Shaping a minibinder against an NlpC/P60 protein

The starting design is a 63-residue minibinder with no reliably predicted position on its target, an NlpC/P60 domain-containing protein from Herbaspirillum. All structures and binding outcomes here are computed, with no experiment behind them.

Target: MSRLRELNRYVGRRYDPASFDCADLAVLLQRDLFGKKIVMPTHRARRLAPAAAIERYRAELGRPIERHEIQDGDVVLICSDFIHIGTLFHVNGAWCVLHNSRSLGGVWLHRLSDLPALNLFIEGYYRWN

Starting binder: MSIFITFEVPKENADKVQKLITKIIKSPEGKKLIHLAMMQVVDDDGDGEDVRILVYVKLKKKR

Folding the sequences together gives this model.
């Protein structure tokens, strides 16, 4: 079955700071698509300044990995006016991020190569424990 | 101010609706008012008659 059709079921869900932020999507995807339970303290990172938020995410994500090591289900940490995480998928010959973006109002599937045009910049890649 | 809209349209109309929305966004009036626009077409069922067109628009702040 097409991976794209599985991912499209999440696209368009609206961002909600109280009930459905970037970490909530990451938890949901790991459970639904990989059968894996991860825990993130979603509410604490939302209130931090960008530099502190990056430090908090780095402490709570899995091990850092290099771009050439990424696999489906790995994490990308994205920096902009807001700091958030997304989940990586190889789709139709390109690496994409499925992410719930506060700045974009909800869940989108974007090619990594398209992120700079949206003022979204990759800090690094991580693998869940 | 931002606007998030979902259109459910027949698959055969999706291209025309996308083109119409793009024309509005890229118009002189659209360029004056819009800070950021994002659009995706989503086919949830694959064999259904309809698709979703998702549109997110963030308007420029008044200065």
């Amino acid at each position: 079955m097409s991976r794209l059709r599985e991912l499209n079921r999440y696209v368009g869900r609206r961002y909600d700071p109280a009930s459905f932020d970037c970490a909530d999507l990451a938890v949901l995807l790991q459970r639904d698509l990989f059968g894996k339970k991860i825990v993130m303290p979603t509410h604490r990172a939302r209130r931090l300044a960008p530099a502190a938020a990056i430090e908090r995410y780095r402490a709570e994500l899995g091990r850092p990995i290099e771009r050439h090591e990424i696999q489906d289900g790995d994490v990308v940490l994205i920096c902009s006016d807001f700091i958030h995480i997304g989940t990586l998928f190889h789709v139709n010959g390109a690496w994409c991020v499925l992410h719930n973006s506060r700045s974009l109002g909800g869940v989108w599937l974007h090619r990594l190569s398209d992120l700079p045009a949206l003022n979204l910049f990759i800090e690094g890649y991580y693998r869940w424990n | 101010m931002s606007i998030f809209i979902t259109f459910e349209v027949p698959k055969e109309n999706a291209d025309k609706v996308q083109k119409l929305i793009t024309k509005i966004i890229k118009s002189p009036e659209g360029k004056k008012l819009i800070h950021l626009a994002m659009m995706q077409v989503v086919d949830d069922d694959g064999d259904g008659e309809d698709v979703r067109i998702l549109v997110y628009v963030k308007l420029k702040k008044k200065r």

Each variant is built from and compared with the reference, the best design so far. Replacements are always in the binder and carry forward only when the variant becomes the reference.

Problem: Phe4→Glu in strand 1 and Tyr56→Leu in strand 3 remove two rings whose contacts are unknown. Is the predicted effect on affinity enhancing, neutral or detrimental?

Solution: Detrimental. The binder still has no dependable placement, so contacts cannot explain the decline.

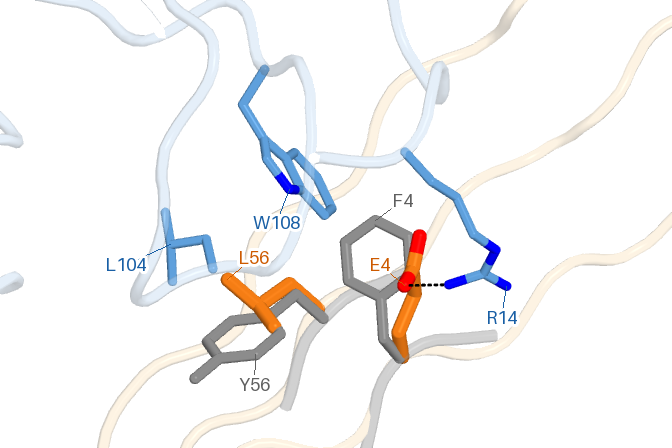
Phe4→Glu and Tyr56→Leu, with the old binder overlaid on the new pose, show old side chains in gray, new ones in orange and target Arg14, Leu104 and Trp108 in blue. Here and below, any dashes link polar atoms that lie close in one sampled model; the text follows the consensus of the predictions, so the two can differ.

Problem: Thr6, in strand 1, has no established contacts. If Thr6→Gln is introduced, does predicted binding go down?

Solution: No, it goes up, and this becomes the reference. The binder takes a defined position, with Gln6 hydrogen-bonding to the backbone of target Gly12. The longer side chain probably reaches a partner that threonine cannot.

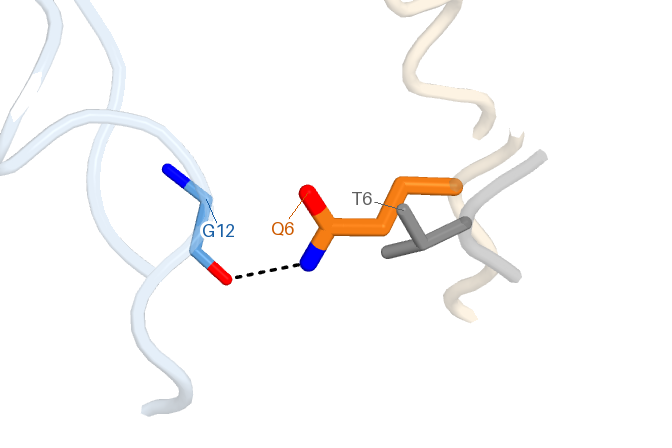
Thr6→Gln is shown with target Gly12.

Problem: In strand 2, His35 has no consistent partner and Leu36 grazes target Ser103 and Leu104. What verdict describes the predicted binding consequence of His35→Lys with Leu36→Lys?

Solution: Decline. It is steep, and the placement becomes uncertain. Added positive charge may be unwelcome beside the target's nonpolar Leu104.

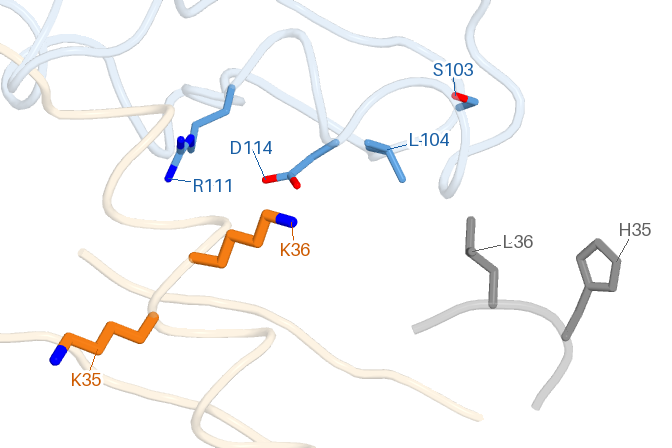
His35→Lys and Leu36→Lys are overlaid on the reference pose with target Ser103, Leu104, Arg111 and Asp114.

Problem: Phe4 lies against target Gly12, Arg14, Gly105 and Trp108, its backbone hydrogen-bonding to that arginine. Gln40, in strand 2, rests on target Trp108 and hydrogen-bonds to the target's Leu109 backbone. Is predicted binding gained or reduced with Phe4→Tyr and Gln40→Asn?

Solution: Greatly reduced, with no settled pose. The added hydroxyl may crowd a snug site, or the shorter amide may miss its backbone partner.

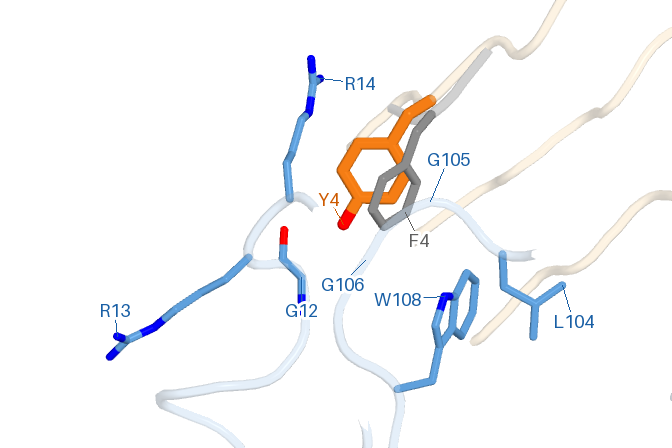
Phe4→Tyr is overlaid on the reference pose with target Gly12, Arg14, Gly105 and Trp108.

Problem: In strand 3, Arg52 hydrogen-bonds to the backbone of target Asn8 and Val11. Tyr56 hydrogen-bonds to the target's Ser103 backbone and covers target Ser103, Leu104, Gly105 and Trp108. Do Arg52→Gln and Tyr56→Trp make a weaker or stronger predicted partner?

Solution: Much weaker, it appears, and no longer reliably docked. Glutamine may fail to bridge the two backbone groups, or tryptophan may be too bulky.

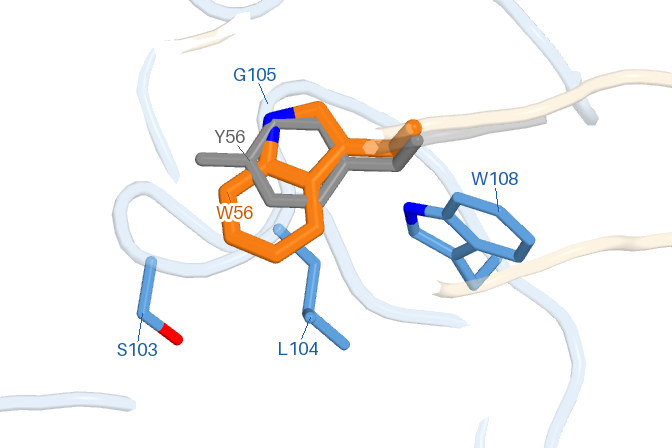
Tyr56→Trp is overlaid on the reference pose with target Ser103, Leu104 and Trp108.

Problem: Phe4→Asp replaces the ring lying on target Trp108 and its neighbors, while Asp45→Ala alters a loop residue whose backbone hydrogen-bonds to target Arg5. Is modelled binding tighter, looser or the same?

Solution: Far looser, without a clear pose. A small charged group replacing the ring is the likelier cause, since alanine can still make backbone bonds, but neither replacement is isolated.

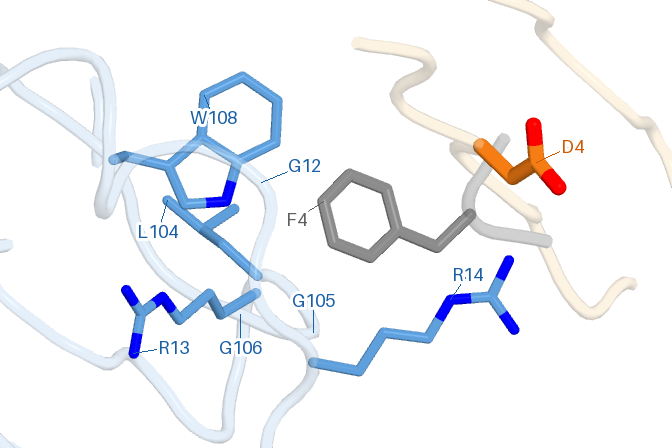
Phe4→Asp is overlaid on the reference pose with target Gly12, Arg14 and Trp108.

Problem: Asp45→Ser alone changes that loop residue bonded to target Arg5. Is the expected effect on affinity enhancing, neutral or detrimental?

Solution: Neutral, so the reference stands. Ser45 only brushes target Arg5, while binder Asp44 gains contact with target Asn8 and Arg9, perhaps offsetting the lost bond.

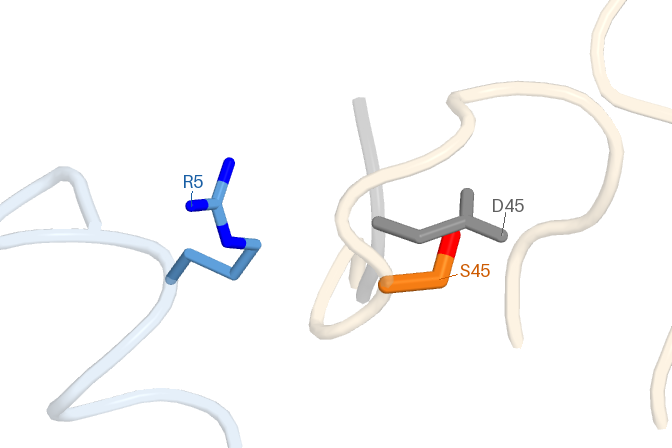
Asp45→Ser is shown with target Arg5.

Problem: Gln40 and Tyr56 both touch target Trp108 and hydrogen-bond to the target backbone. With Gln40→Met and Tyr56→Ile, does predicted binding go down?

Solution: Yes, it drops sharply, and the docking is unresolved. Methionine cannot reproduce the amide's hydrogen bond and isoleucine lacks a flat ring; either loss could be responsible.

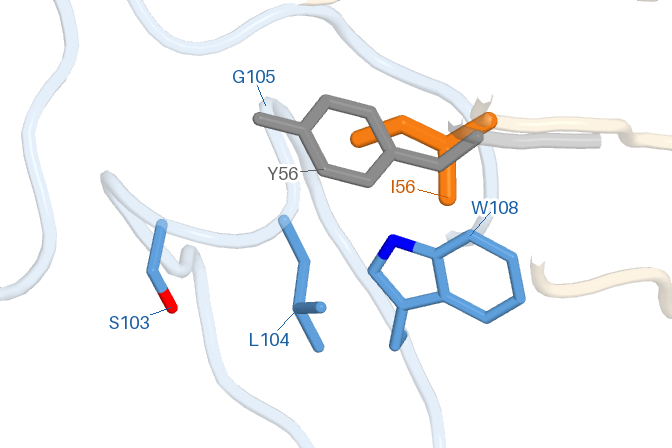
Tyr56→Ile is shown with target Ser103, Leu104 and Trp108.

Problem: Loop residue Asp44 skims target Arg5 and Asn8, while Arg52 bridges the target backbone at Asn8 and Val11. What do Asp44→Tyr and Arg52→Tyr mean for computed binding?

Solution: Decline. The loss is large and leaves no trustworthy pose. Tyrosine probably cannot stand in for arginine's several hydrogen-bond donors, though bulk at binder position 44 may contribute.

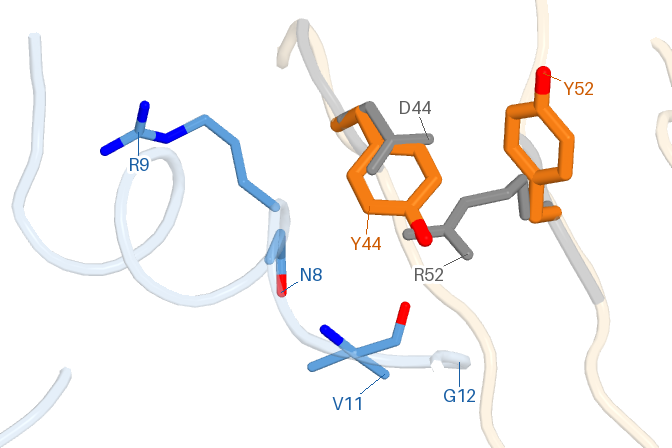
Asp44→Tyr and Arg52→Tyr are overlaid on the reference pose with target Asn8, Arg9 and Val11.

Problem: Gln40→Tyr and Arg52→Tyr replace the side chains bonded to the target backbone at Leu109, Asn8 and Val11. Is expected binding gained or reduced?

Solution: Heavily reduced, with the placement in doubt. Rigid rings may be unable to aim their hydroxyls where the flexible polar side chains reach.

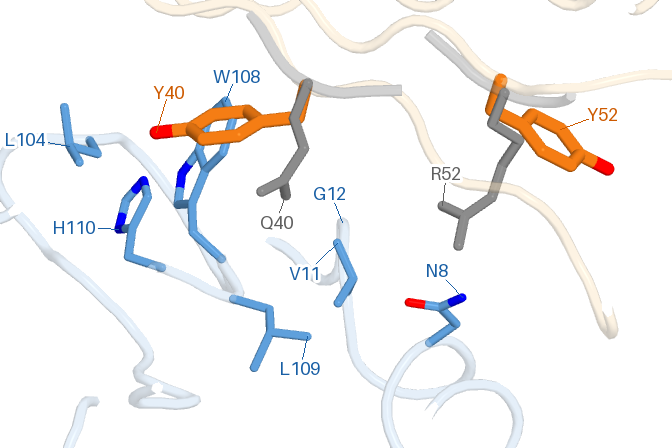
Gln40→Tyr and Arg52→Tyr are overlaid on the reference pose with target Asn8, Val11, Trp108 and Leu109.

Problem: Gln40 meets target Trp108 and Leu109, and Asp44 lightly touches target Arg5 and Asn8. Do Gln40→Gly and Asp44→Ile make a weaker or stronger modelled partner?

Solution: Far weaker, it appears, with no definite pose. Glycine removes the contacting side chain and may loosen the strand, although the nonpolar loop replacement could also hurt.

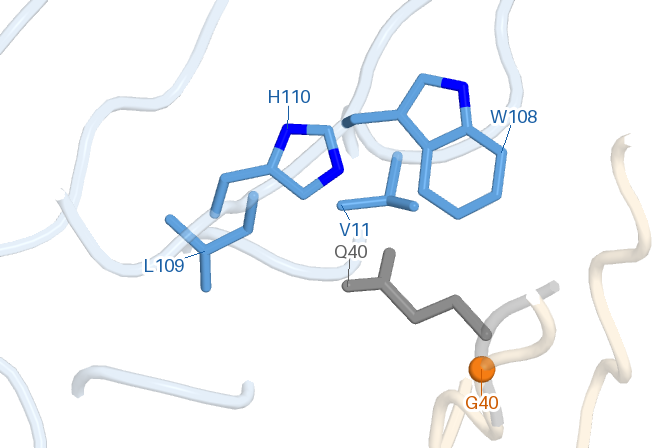
Gln40→Gly is shown with target Trp108, Leu109 and His110.

Problem: Gln6 bonds to the backbone of target Gly12, and Val42 in strand 2 nestles against target Asn8 and Val11. What is the verdict on Gln6→Thr with Val42→Arg: tighter, looser or the same predicted binding?

Solution: Much looser, and the binder loses its defined position. Undoing the earlier gain at binder position 6 may suffice to explain this, so the arginine's own effect is unknown.

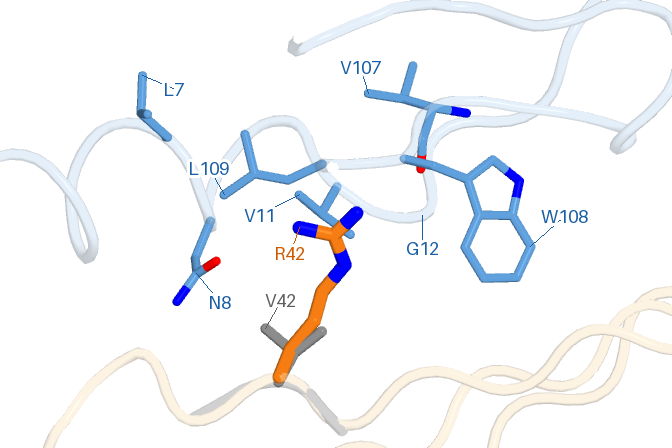
Val42→Arg is overlaid on the reference pose with target Asn8, Val11 and Trp108.

Problem: The backbone of loop residue Asp43 hydrogen-bonds to target Asn8, and Leu54 in strand 3 leans on target Val11, Gly12 and Trp108. Are Asp43→Gln and Leu54→Met enhancing, neutral or detrimental for computed affinity?

Solution: Neutral, and neither is kept. Both new residues retain those contacts, probably because the backbone bond needs no particular side chain and methionine fills space much as leucine does.

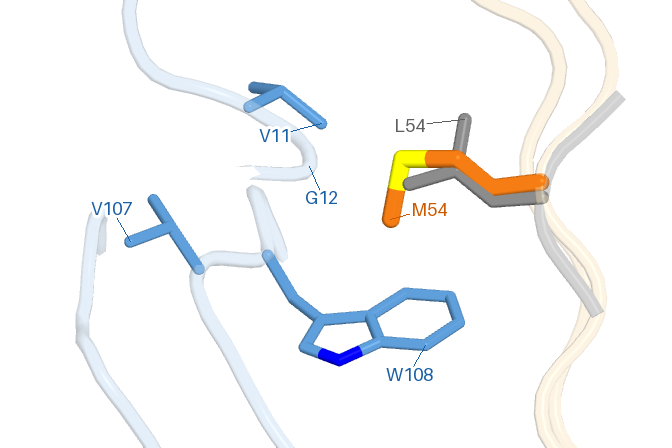
Leu54→Met is shown with target Val11, Gly12 and Trp108.

Problem: Arg52 bonds to the target backbone at Asn8 and Val11, and Leu54 covers target Val11, Gly12 and Trp108. With Arg52→Glu and Leu54→Val, does modelled binding go down?

Solution: Yes, it falls steeply, and no firm pose emerges. Charged glutamate cannot donate hydrogen bonds to backbone carbonyls, a plausible cause, and the shorter valine may leave a gap.

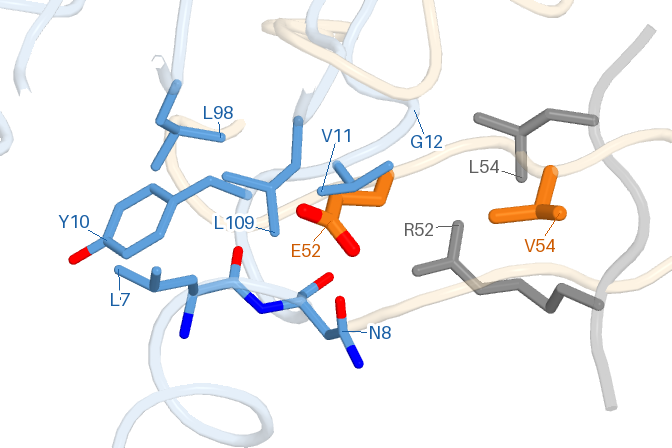
Arg52→Glu and Leu54→Val are overlaid on the reference pose with target Asn8, Val11 and Gly12.

Problem: Asp44→Tyr and Arg52→Trp replace, respectively, a glancing contact with target Arg5 and Asn8 and the bridge between target Asn8 and Val11. Which word sums up the predicted binding consequence?

Solution: Decline. It is severe, and the docking is uncertain. Every variant lacking Arg52 fares badly, suggesting that its backbone bonds matter, though each carries a second replacement.

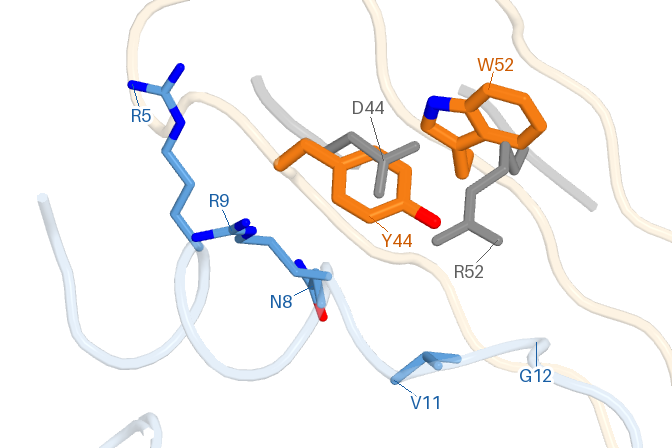
Asp44→Tyr and Arg52→Trp are shown with target Arg5, Asn8 and Val11.

Problem: Met38 in strand 2 rests against target Trp108 and Leu118, and loop residue Gly46 just reaches target Arg5. Is predicted binding gained or reduced with Met38→Asp and Gly46→Glu?

Solution: Gained, and both enter the reference. Asp38 keeps the old contacts and hydrogen-bonds to target His110. Glu46 lies against target Arg5, which now forms a salt bridge with binder Asp43. Binder Phe4 and Leu36 pick up target Gly106 and Leu118, respectively, while binder Tyr56 stops packing against target Ser103 and Gly105. The acids plausibly complement the target's histidine and arginine, but their shares cannot be separated.

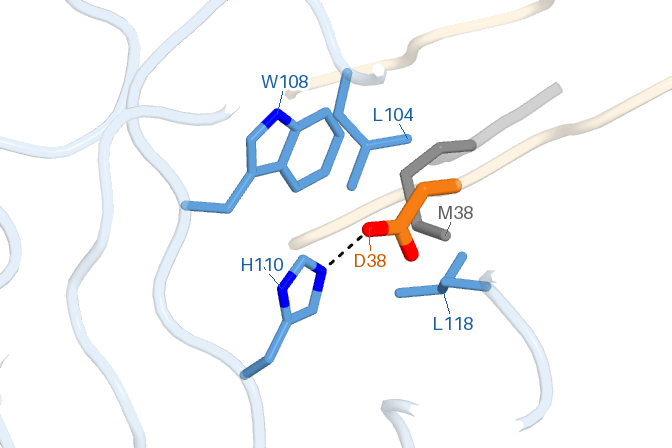
Met38→Asp is shown with target Trp108, His110 and Leu118.

Problem: Met39 in strand 2 grazes target Trp108. Tyr56 sits on target Leu104 and Trp108 and bonds to the target's Ser103 backbone. Do Met39→Val and Tyr56→Phe make a weaker or stronger predicted partner?

Solution: Much stronger, it appears, and this becomes the reference. Val39 still makes only slight contact, while Phe56 keeps the packing without the hydrogen bond. The contacts alone do not explain the gain. Valine may steady the strand, or phenylalanine may avoid the cost of burying a hydroxyl.

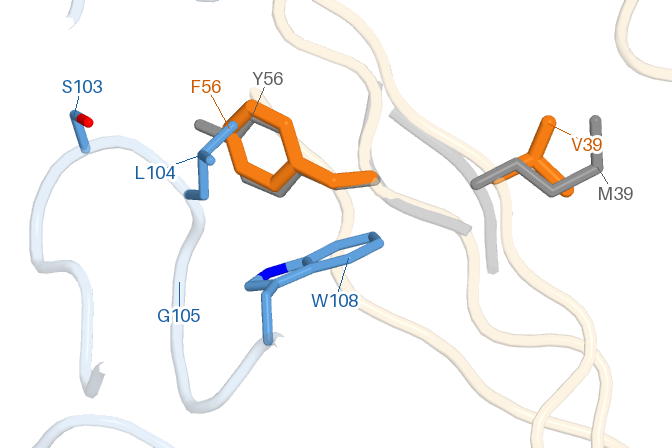
Met39→Val and Tyr56→Phe are shown with target Ser103, Leu104 and Trp108.

Problem: Val42→Ala trims the side chain touching target Asn8 and Val11. Is expected binding tighter, looser or the same?

Solution: Looser. Ala42 keeps both partners and binder Leu54 gains contact with target Val11, but binder Phe4 loses target Gly12 and Gly106. The smaller side chain may let the sheet shift, disturbing the ring's fit.

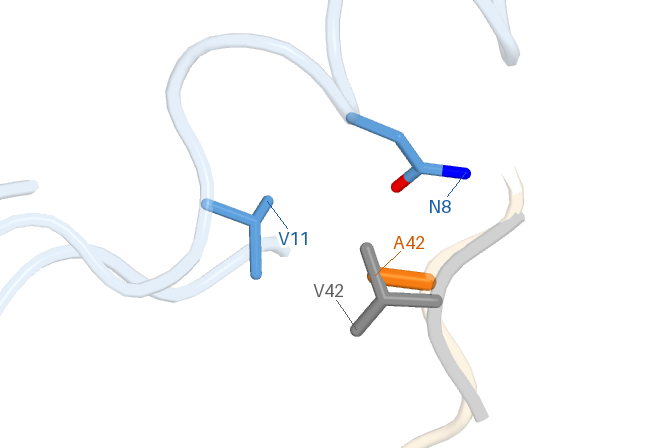
Val42→Ala is shown with target Asn8 and Val11.

The best design carries Thr6→Gln, Met38→Asp, Met39→Val, Gly46→Glu and Tyr56→Phe. It has a confidently modelled interface and is predicted to bind far better than the start.

Final binder: MSIFIQFEVPKENADKVQKLITKIIKSPEGKKLIHLADVQVVDDDEDGEDVRILVFVKLKKKR

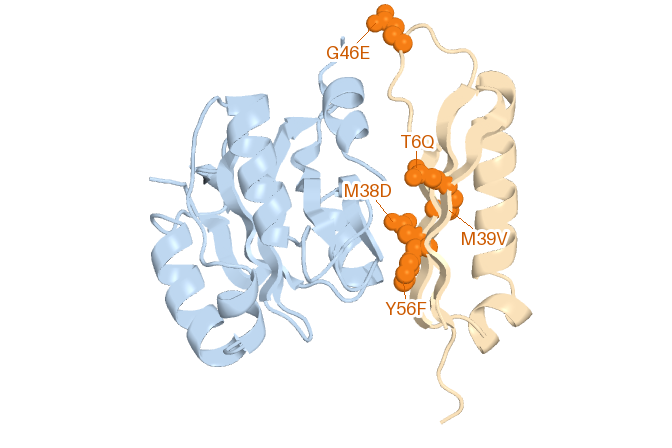
The final complex shows the target in pale blue and the binder in pale orange, with side chains that differ from the start as orange spheres.

The predictions favor a binder sheet that covers target Trp108 and its surroundings, with phenylalanine at positions 4 and 56, leucine or methionine at 54, and valine rather than alanine at 42. Long polar side chains, binder Gln6, Gln40 and Arg52, hydrogen-bond to the target backbone. Acidic side chains appear to suit binder position 38, facing target His110, and positions 43 and 46, near target Arg5. Binder Val39 accompanies Phe56 in the largest gain, and serine is tolerated at 45.

The predictions disfavor losing or enlarging the binder's rings at 4 and 56, replacing its Gln40 or Arg52, shortening its Gln6, and placing lysines at 35 and 36. Most of these cautions rest on paired replacements, so the blame on any one position remains an inference.